# Reading a minibinder interface on a Clostridium spore coat protein

The surface our binder covers on this Clostridium spore coat protein is formed mainly by two helical stretches and a neighboring loop. It mixes aromatic and aliphatic side chains with acidic and basic ones. Against it lie two helices of a 65-residue minibinder.

Target sequence: MQKLELKSYLEERDIYILNGKTNKVKEQNLEGTFNQIENIVLFHNRMGCYKENLLPRIGASIGREIDNYNSQMILIGKYIKEIENKNNLNSIDFYLIRNGEMLLNKGRKALNHIYSNNYRKLIYRSMRNYEVCLSRVDENNLFVEENNKIFIGTIKYLAYNLKEHDIYSYIKKIKRKDIEFSIEEVIDYYIKIANLESDSKQYLRALCSYPNEEFKVLERYILKKIDTNEDRVLEMLYKAKRMDSRCLII

Starting binder sequence: MIFENIAKHLENLIEKLKGAIKEAEKDGDEDLAKNRKDILKMVEEDLKAVLPLVKEEKAKEKKKQ

Predicted starting complex, target first:
Amino acid sequence: MQKLELKSYLEERDIYILNGKTNKVKEQNLEGTFNQIENIVLFHNRMGCYKENLLPRIGASIGREIDNYNSQMILIGKYIKEIENKNNLNSIDFYLIRNGEMLLNKGRKALNHIYSNNYRKLIYRSMRNYEVCLSRVDENNLFVEENNKIFIGTIKYLAYNLKEHDIYSYIKKIKRKDIEFSIEEVIDYYIKIANLESDSKQYLRALCSYPNEEFKVLERYILKKIDTNEDRVLEMLYKAKRMDSRCLII
Amino acid sequence: MIFENIAKHLENLIEKLKGAIKEAEKDGDEDLAKNRKDILKMVEEDLKAVLPLVKEEKAKEKKKQ
Repeated sequence: MQKLELKSYLEERDIYILNGKTNKVKEQNLEGTFNQIENIVLFHNRMGCYKENLLPRIGASIGREIDNYNSQMILIGKYIKEIENKNNLNSIDFYLIRNGEMLLNKGRKALNHIYSNNYRKLIYRSMRNYEVCLSRVDENNLFVEENNKIFIGTIKYLAYNLKEHDIYSYIKKIKRKDIEFSIEEVIDYYIKIANLESDSKQYLRALCSYPNEEFKVLERYILKKIDTNEDRVLEMLYKAKRMDSRCLII
Repeated sequence: MIFENIAKHLENLIEKLKGAIKEAEKDGDEDLAKNRKDILKMVEEDLKAVLPLVKEEKAKEKKKQ
């Protein structure tokens, strides 16, 4: 029932949920990337003010990512300090002896940048405007046809959040490819066409610079949520480090 | 021996990456090969850092014998 009402809200705004319709993207270049940014902004504009008191409930994520980053930093920092007292070091401990302080400095720098660039103002804007994220915003889940109708594959992760997080989600997808254009060009284009202020630009630059993939592997390892051998964890860490380096701006 | 074991883990990963690079090159996937080469360099730098510690560990073990 709640999905049906949400479907009606979307269709009134020329947004359609389709199963089985495919969008083929053959190359990742700057023009194609800019087009997808335009599609994401069009989606955000058509969603308007989605007010739950009159419409079905959706998720809420406002501020959760930054809270989670702060918790990650504390957890990983504590683990690194405890290495000093270990009698038997493993290869993950050695990885952290070599790489841990630089990693924590990158995370701290990114978080400090967010707080220094009006983070509370972005939170208030998102809440006041009832901003929503689709979360799955790559070309396979969000596309626009020539008649200007929006098609989406899933709304499972639709949630209140700073709309910048959809751009960050898209950036995380495209950084997995060896692209020949800078992530800063993508951010600048988004800020321009969404008519956003410098605060949003600095927020995205900081999100891109936070070592998200490396911290996720470490957090899961420390919390004993990875059920695999030491060699596999080590491989995951170096791969994550390489992935994060593609977006390092700050 | 702690550091010798750490070095073995890094060496295992290096061997795996070298094989994976050859596979990517055989398939003509230049982007994947470059990505794996960048990872390999990171691992090699850390192996280089552990080798002096292995030497010190082996010397200390010989004195105990």

All structures and outcomes here are computed with a structural model, so they are plausible but have not been checked by experiment. Each mutant is compared with its parent, the best design up to that point.

## V50M

What happens if Val50, in the binder's second helix, becomes a longer methionine?

Prediction: Computed binding is about the same, and the parent stays. Both side chains rest against target Phe94, so the extra reach finds no new partner.

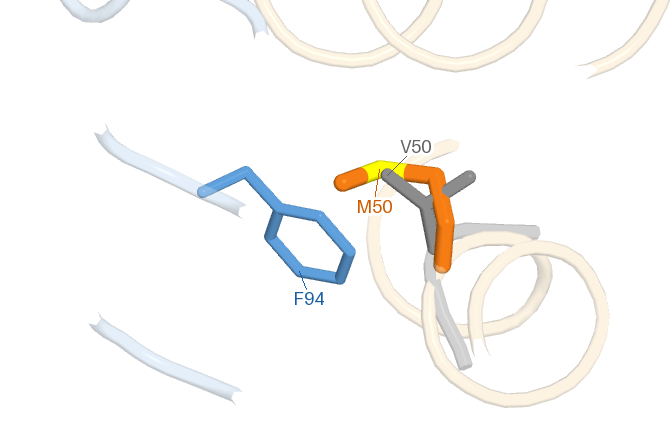
V50M beside target Phe94, with the old side chain gray, the new one orange and target residues blue, as in all close-ups. Throughout, dashed lines are the polar contacts of just the one model drawn; the text counts only contacts that most of the models share.

## I39V

Does trimming one carbon from Ile39, also in the second helix, matter?

Prediction: The calculation strongly favors this mutant, which becomes the parent. Valine touches target Tyr238, Lys239 and Arg242 just as isoleucine does, so the contacts do not explain the gain.

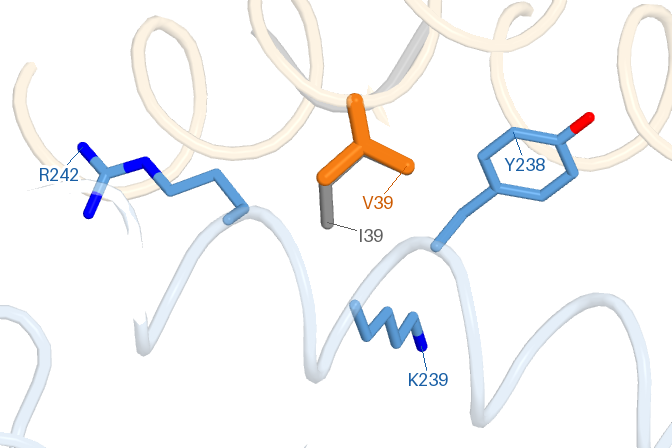
I39V with target Tyr238, Lys239 and Arg242.

## I2T

How does a polar threonine fare in place of Ile2, at the start of the binder's first helix?

Prediction: Computed binding goes down, so Ile2 stays. Threonine keeps isoleucine's contact with target Leu89 and adds a hydrogen bond to Asn88, while binder Lys34 comes near the similarly charged target Arg242. The new bond may not repay the loss of nonpolar surface.

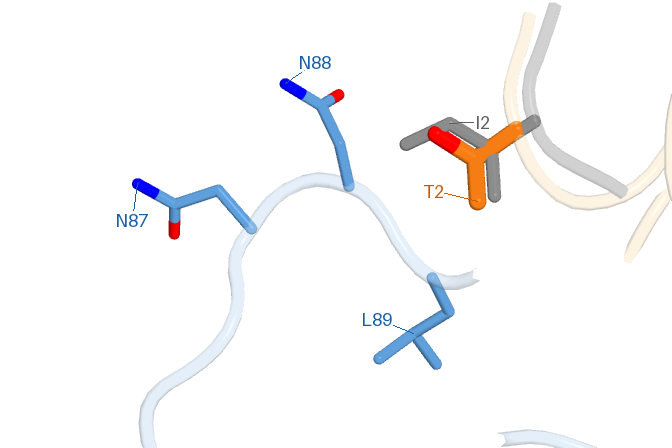
I2T with target Asn87, Asn88 and Leu89.

## A20E

Suppose Ala20, farther along the first helix, becomes glutamate. What would you expect?

Prediction: By the model, this mutant is more likely to bind, and it becomes the parent. Alanine has no steady partner, whereas glutamate forms a salt bridge with target Lys239. Binder Arg36 now touches that lysine too. The attraction seems to outweigh the like charges brought together: Glu20 near target Glu235, and Arg36 near Lys239.

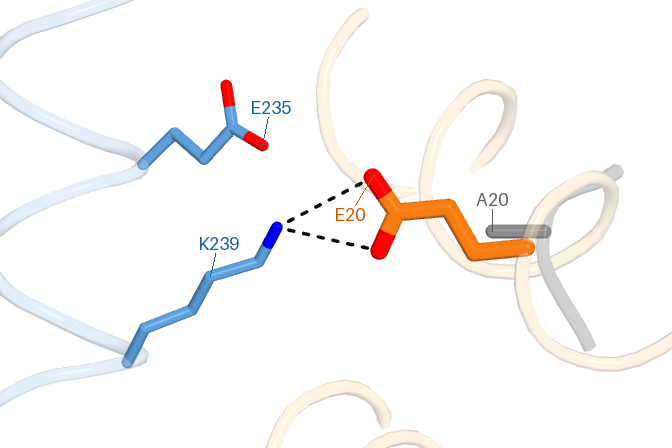
A20E with target Glu235 and Lys239.

## I2T with Glu20 present

What does the same threonine do in this parent?

Prediction: It is strongly disfavored by the calculation and is dropped. The binder adopts a different pose, with position 2 leaving target Leu89 to touch Tyr130 and Tyr160 and to hydrogen-bond with Tyr160 and the Glu52 backbone. Both attempts suggest that a nonpolar contact with Leu89 is worth keeping.

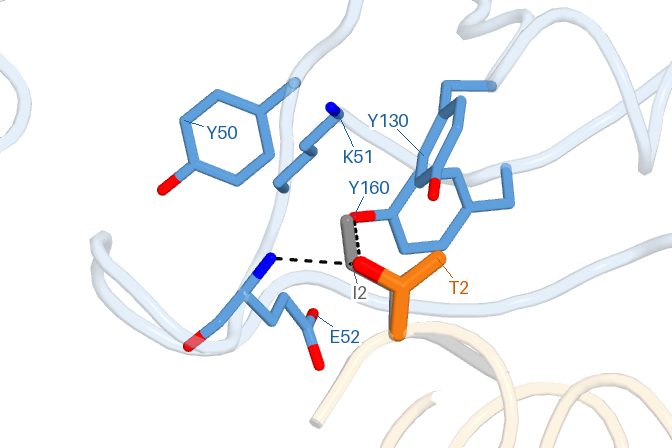
I2T with target Tyr50, Lys51, Glu52, Tyr130 and Tyr160, the parent overlaid on the mutant's pose.

## L13E

And if glutamate replaces Leu13, midway along the first helix?

Prediction: Computed binding falls sharply, and Leu13 is retained. Leucine lies against target Leu234, Glu235 and Tyr238, but the mutant cannot be placed reliably. Glutamate would probably bury a charge among nonpolar groups, next to another acid.

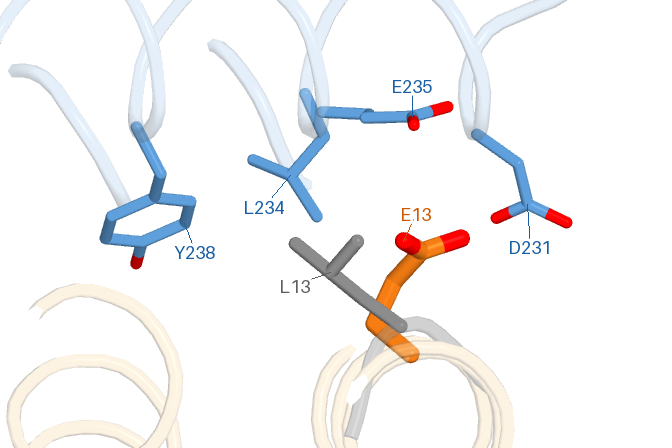
L13E overlaid on the parent's pose, with target Asp231, Leu234, Glu235 and Tyr238.

## R36Y

What follows from exchanging Arg36, in the second helix, for an uncharged tyrosine?

Prediction: The model makes binding much less likely, so Arg36 remains. Arginine touches target Lys239 despite their shared charge, while tyrosine meets target Ile74 in a different pose. Removing an apparent repulsion need not help, perhaps because arginine's long chain also supplies useful packing.

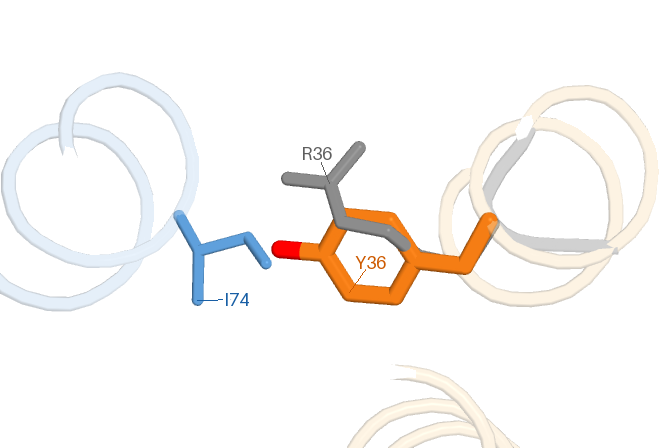
R36Y with target Ile74, the parent overlaid on the mutant's pose.

## V39R

What if binder Val39 becomes a long, positively charged arginine?

Prediction: The calculation heavily disfavors it, and valine stays. Valine nestles against target Tyr238, Lys239 and Arg242, whereas the mutant has no dependable pose. Crowding and repulsion from those basic neighbors are both plausible causes.

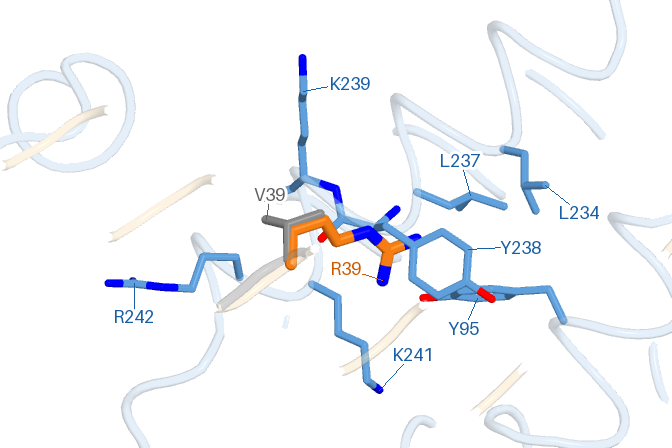
V39R overlaid on the parent's pose, with target Tyr95, Leu234, Leu237, Tyr238, Lys239, Lys241 and Arg242.

## D46S

How does serine compare with Asp46 in the second helix?

Prediction: Computed binding drops steeply, leaving the parent in place. Aspartate forms a salt bridge with target Arg98 and hydrogen bonds with Asn99 and Tyr238. With serine, no convincing arrangement emerges, presumably because a short, neutral side chain cannot sustain that network.

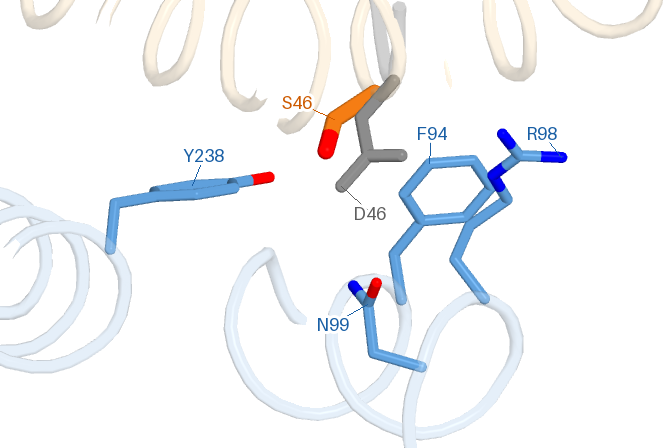
D46S overlaid on the parent's pose, with target Phe94, Arg98, Asn99 and Tyr238.

## H9D

Now take His9, in the binder's first helix. What does aspartate do here?

Prediction: This mutant is far less likely to bind, by the model, and is set aside. Histidine touches target Ser91 and Glu230 and hydrogen-bonds to Asp231. The mutant's placement is uncertain, but an acid facing Glu230 and Asp231 would probably be repelled.

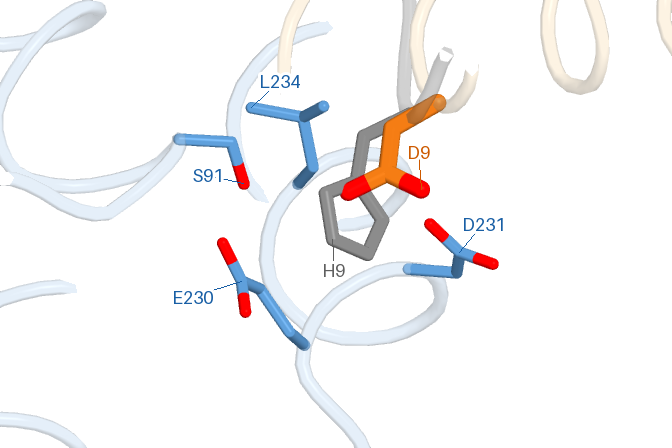
H9D overlaid on the parent's pose, with target Ser91, Glu230, Asp231 and Leu234.

## H9W

What about a bulky tryptophan at the same position?

Prediction: The calculation has no clear preference, so the parent stands. Tryptophan touches target Asp231 but gives up histidine's hydrogen bond and its contacts with Ser91 and Glu230. Binder Ile6 and Leu13 also lose touch with target Leu89 and Leu234, respectively. Why these losses cost so little is unclear.

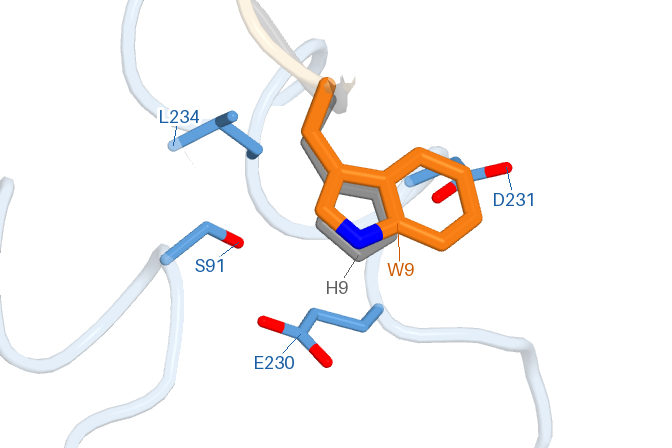
H9W with target Ser91, Glu230, Asp231 and Leu234.

## H9K

And if His9 becomes lysine?

Prediction: Computed binding goes up, and Lys9 is carried forward. Lysine leaves target Ser91, still touches Glu230, and replaces the hydrogen bond to Asp231 with a salt bridge. Elsewhere, binder Asp31 gains contact with target Asp178. A positive charge plausibly suits the acidic patch facing position 9.

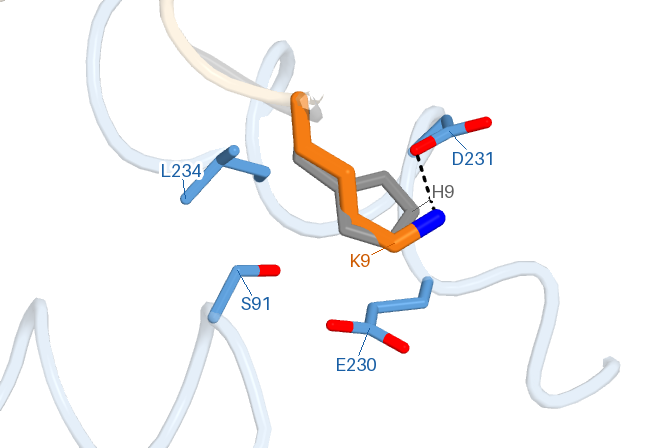
H9K with target Ser91, Glu230, Asp231 and Leu234.

## K9N

What happens when that lysine gives way to neutral asparagine?

Prediction: By the model, binding is about equally likely, and the parent keeps Lys9. Hydrogen bonds to target Ser91 and Glu230 appear to compensate for the lost Asp231 salt bridge. A positive charge therefore seems to be just one way of satisfying this patch.

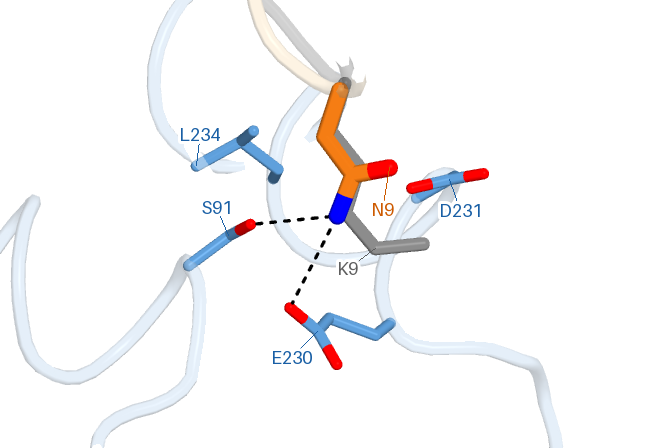
K9N with target Ser91, Glu230, Asp231 and Leu234.

## V43W

How does the design respond when Val43, in the second helix, grows into tryptophan?

Prediction: The change is strongly disfavored by the calculation and goes no further. Valine sits against target Tyr238, while the mutant finds no trustworthy pose. The large double ring probably lacks room there.

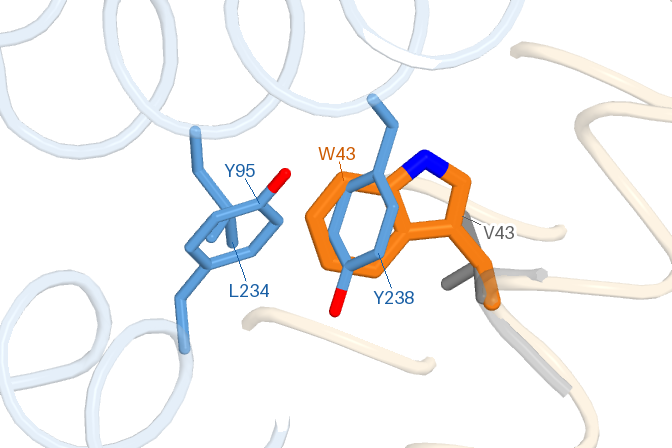
V43W overlaid on the parent's pose, with target Tyr95, Leu234 and Tyr238.

## L17I

Does it matter if Leu17, in the first helix, becomes its isomer isoleucine?

Prediction: Computed binding holds roughly steady, and Leu17 stays. Either residue only grazes target Lys239, so moving the branch point probably alters little at the interface.

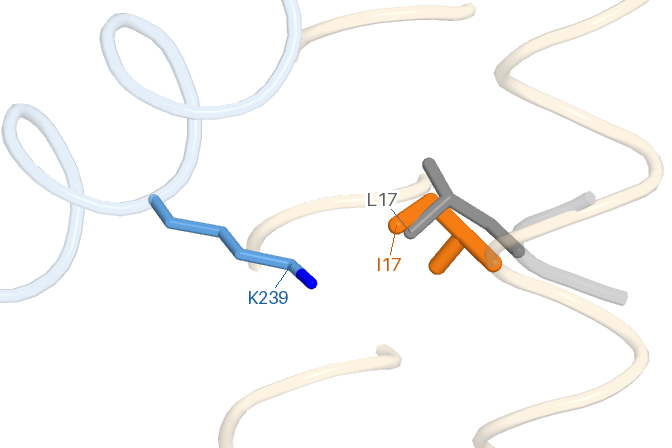
L17I with target Lys239.

## V39I

What would you expect from restoring the binder's original isoleucine at position 39?

Prediction: The calculation rates mutant and parent about alike, so Val39 remains. Both residues contact target Tyr238, Lys239 and Arg242, although binder Arg36 no longer rests on Lys239. Valine's large earlier advantage does not reappear with Glu20 and Lys9 present, suggesting that it depends on the surrounding sequence.

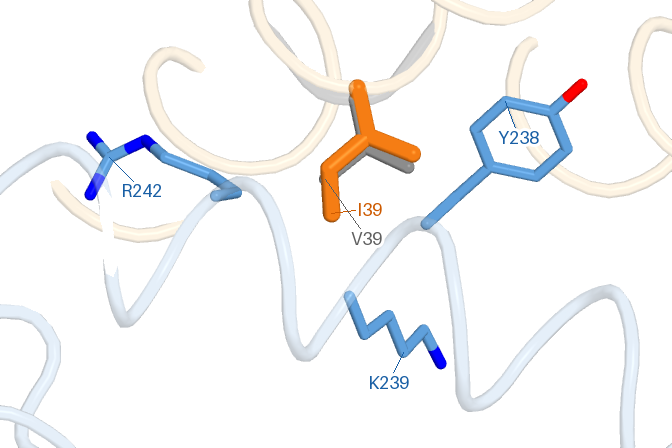
V39I with target Tyr238, Lys239 and Arg242.

## V39W

And what does tryptophan do in place of binder Val39?

Prediction: Computed binding goes down a long way, and the parent is kept. Tryptophan retains valine's contacts with target Lys239 and Arg242 but loses Tyr238. Binder Glu20 loses its salt bridge to target Lys239 and its proximity to Glu235, and binder Asp31 parts from target Asp178. The ring's bulk may be prying the surfaces apart.

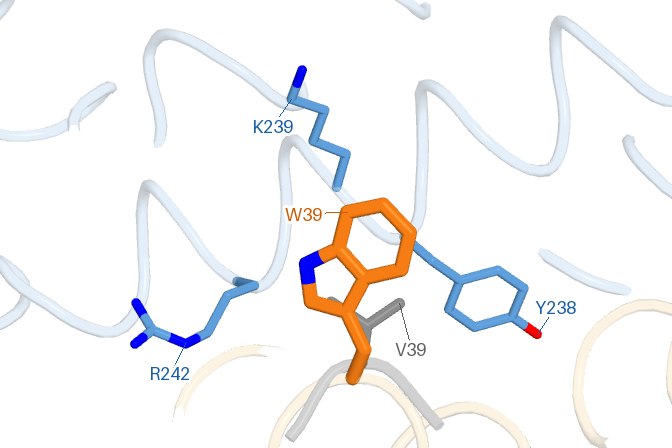
V39W with target Tyr238, Lys239 and Arg242.

## H9K+A20E+I39V

The best design overall carries H9K+A20E+I39V. By the model, it is far more likely to bind than the starting design, and its interface is predicted with confidence.

Final binder sequence: MIFENIAKKLENLIEKLKGEIKEAEKDGDEDLAKNRKDVLKMVEEDLKAVLPLVKEEKAKEKKKQ

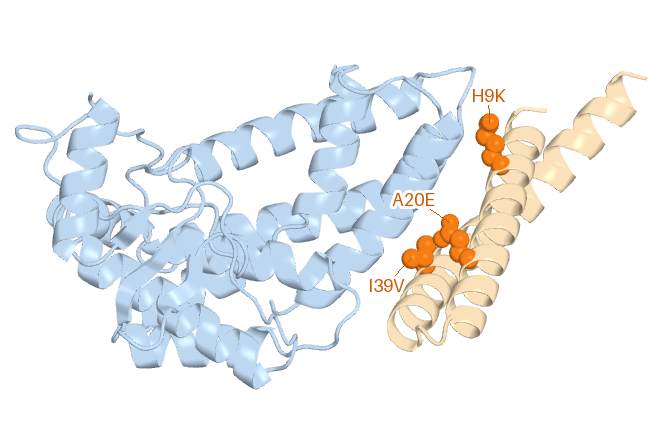
The final complex, with the target pale blue, the binder pale orange and side chains that differ from the start as orange spheres.

So what does this target want from a binder? The predictions favor a nonpolar center around target Tyr238, supplied by binder Leu10, Leu13, Val39, Met42 and Val43, although positions 10 and 42 are untested. Position 39 suits a compact, branched side chain, either valine or, in the final setting, isoleucine. Toward one end, isoleucine is preferred to threonine at position 2 against target Leu89, while position 50 accepts valine or methionine against target Phe94.

Around that center, the predictions favor complementary polar groups: binder Asp46 for target Arg98, Asn99 and Tyr238, binder Glu20 for target Lys239, and lysine or asparagine at position 9 for the patch around target Glu230 and Asp231. They argue against acids at binder positions 9 and 13, arginine at 39, tryptophan at 39 or 43, serine at 46, and trading Arg36 for tyrosine.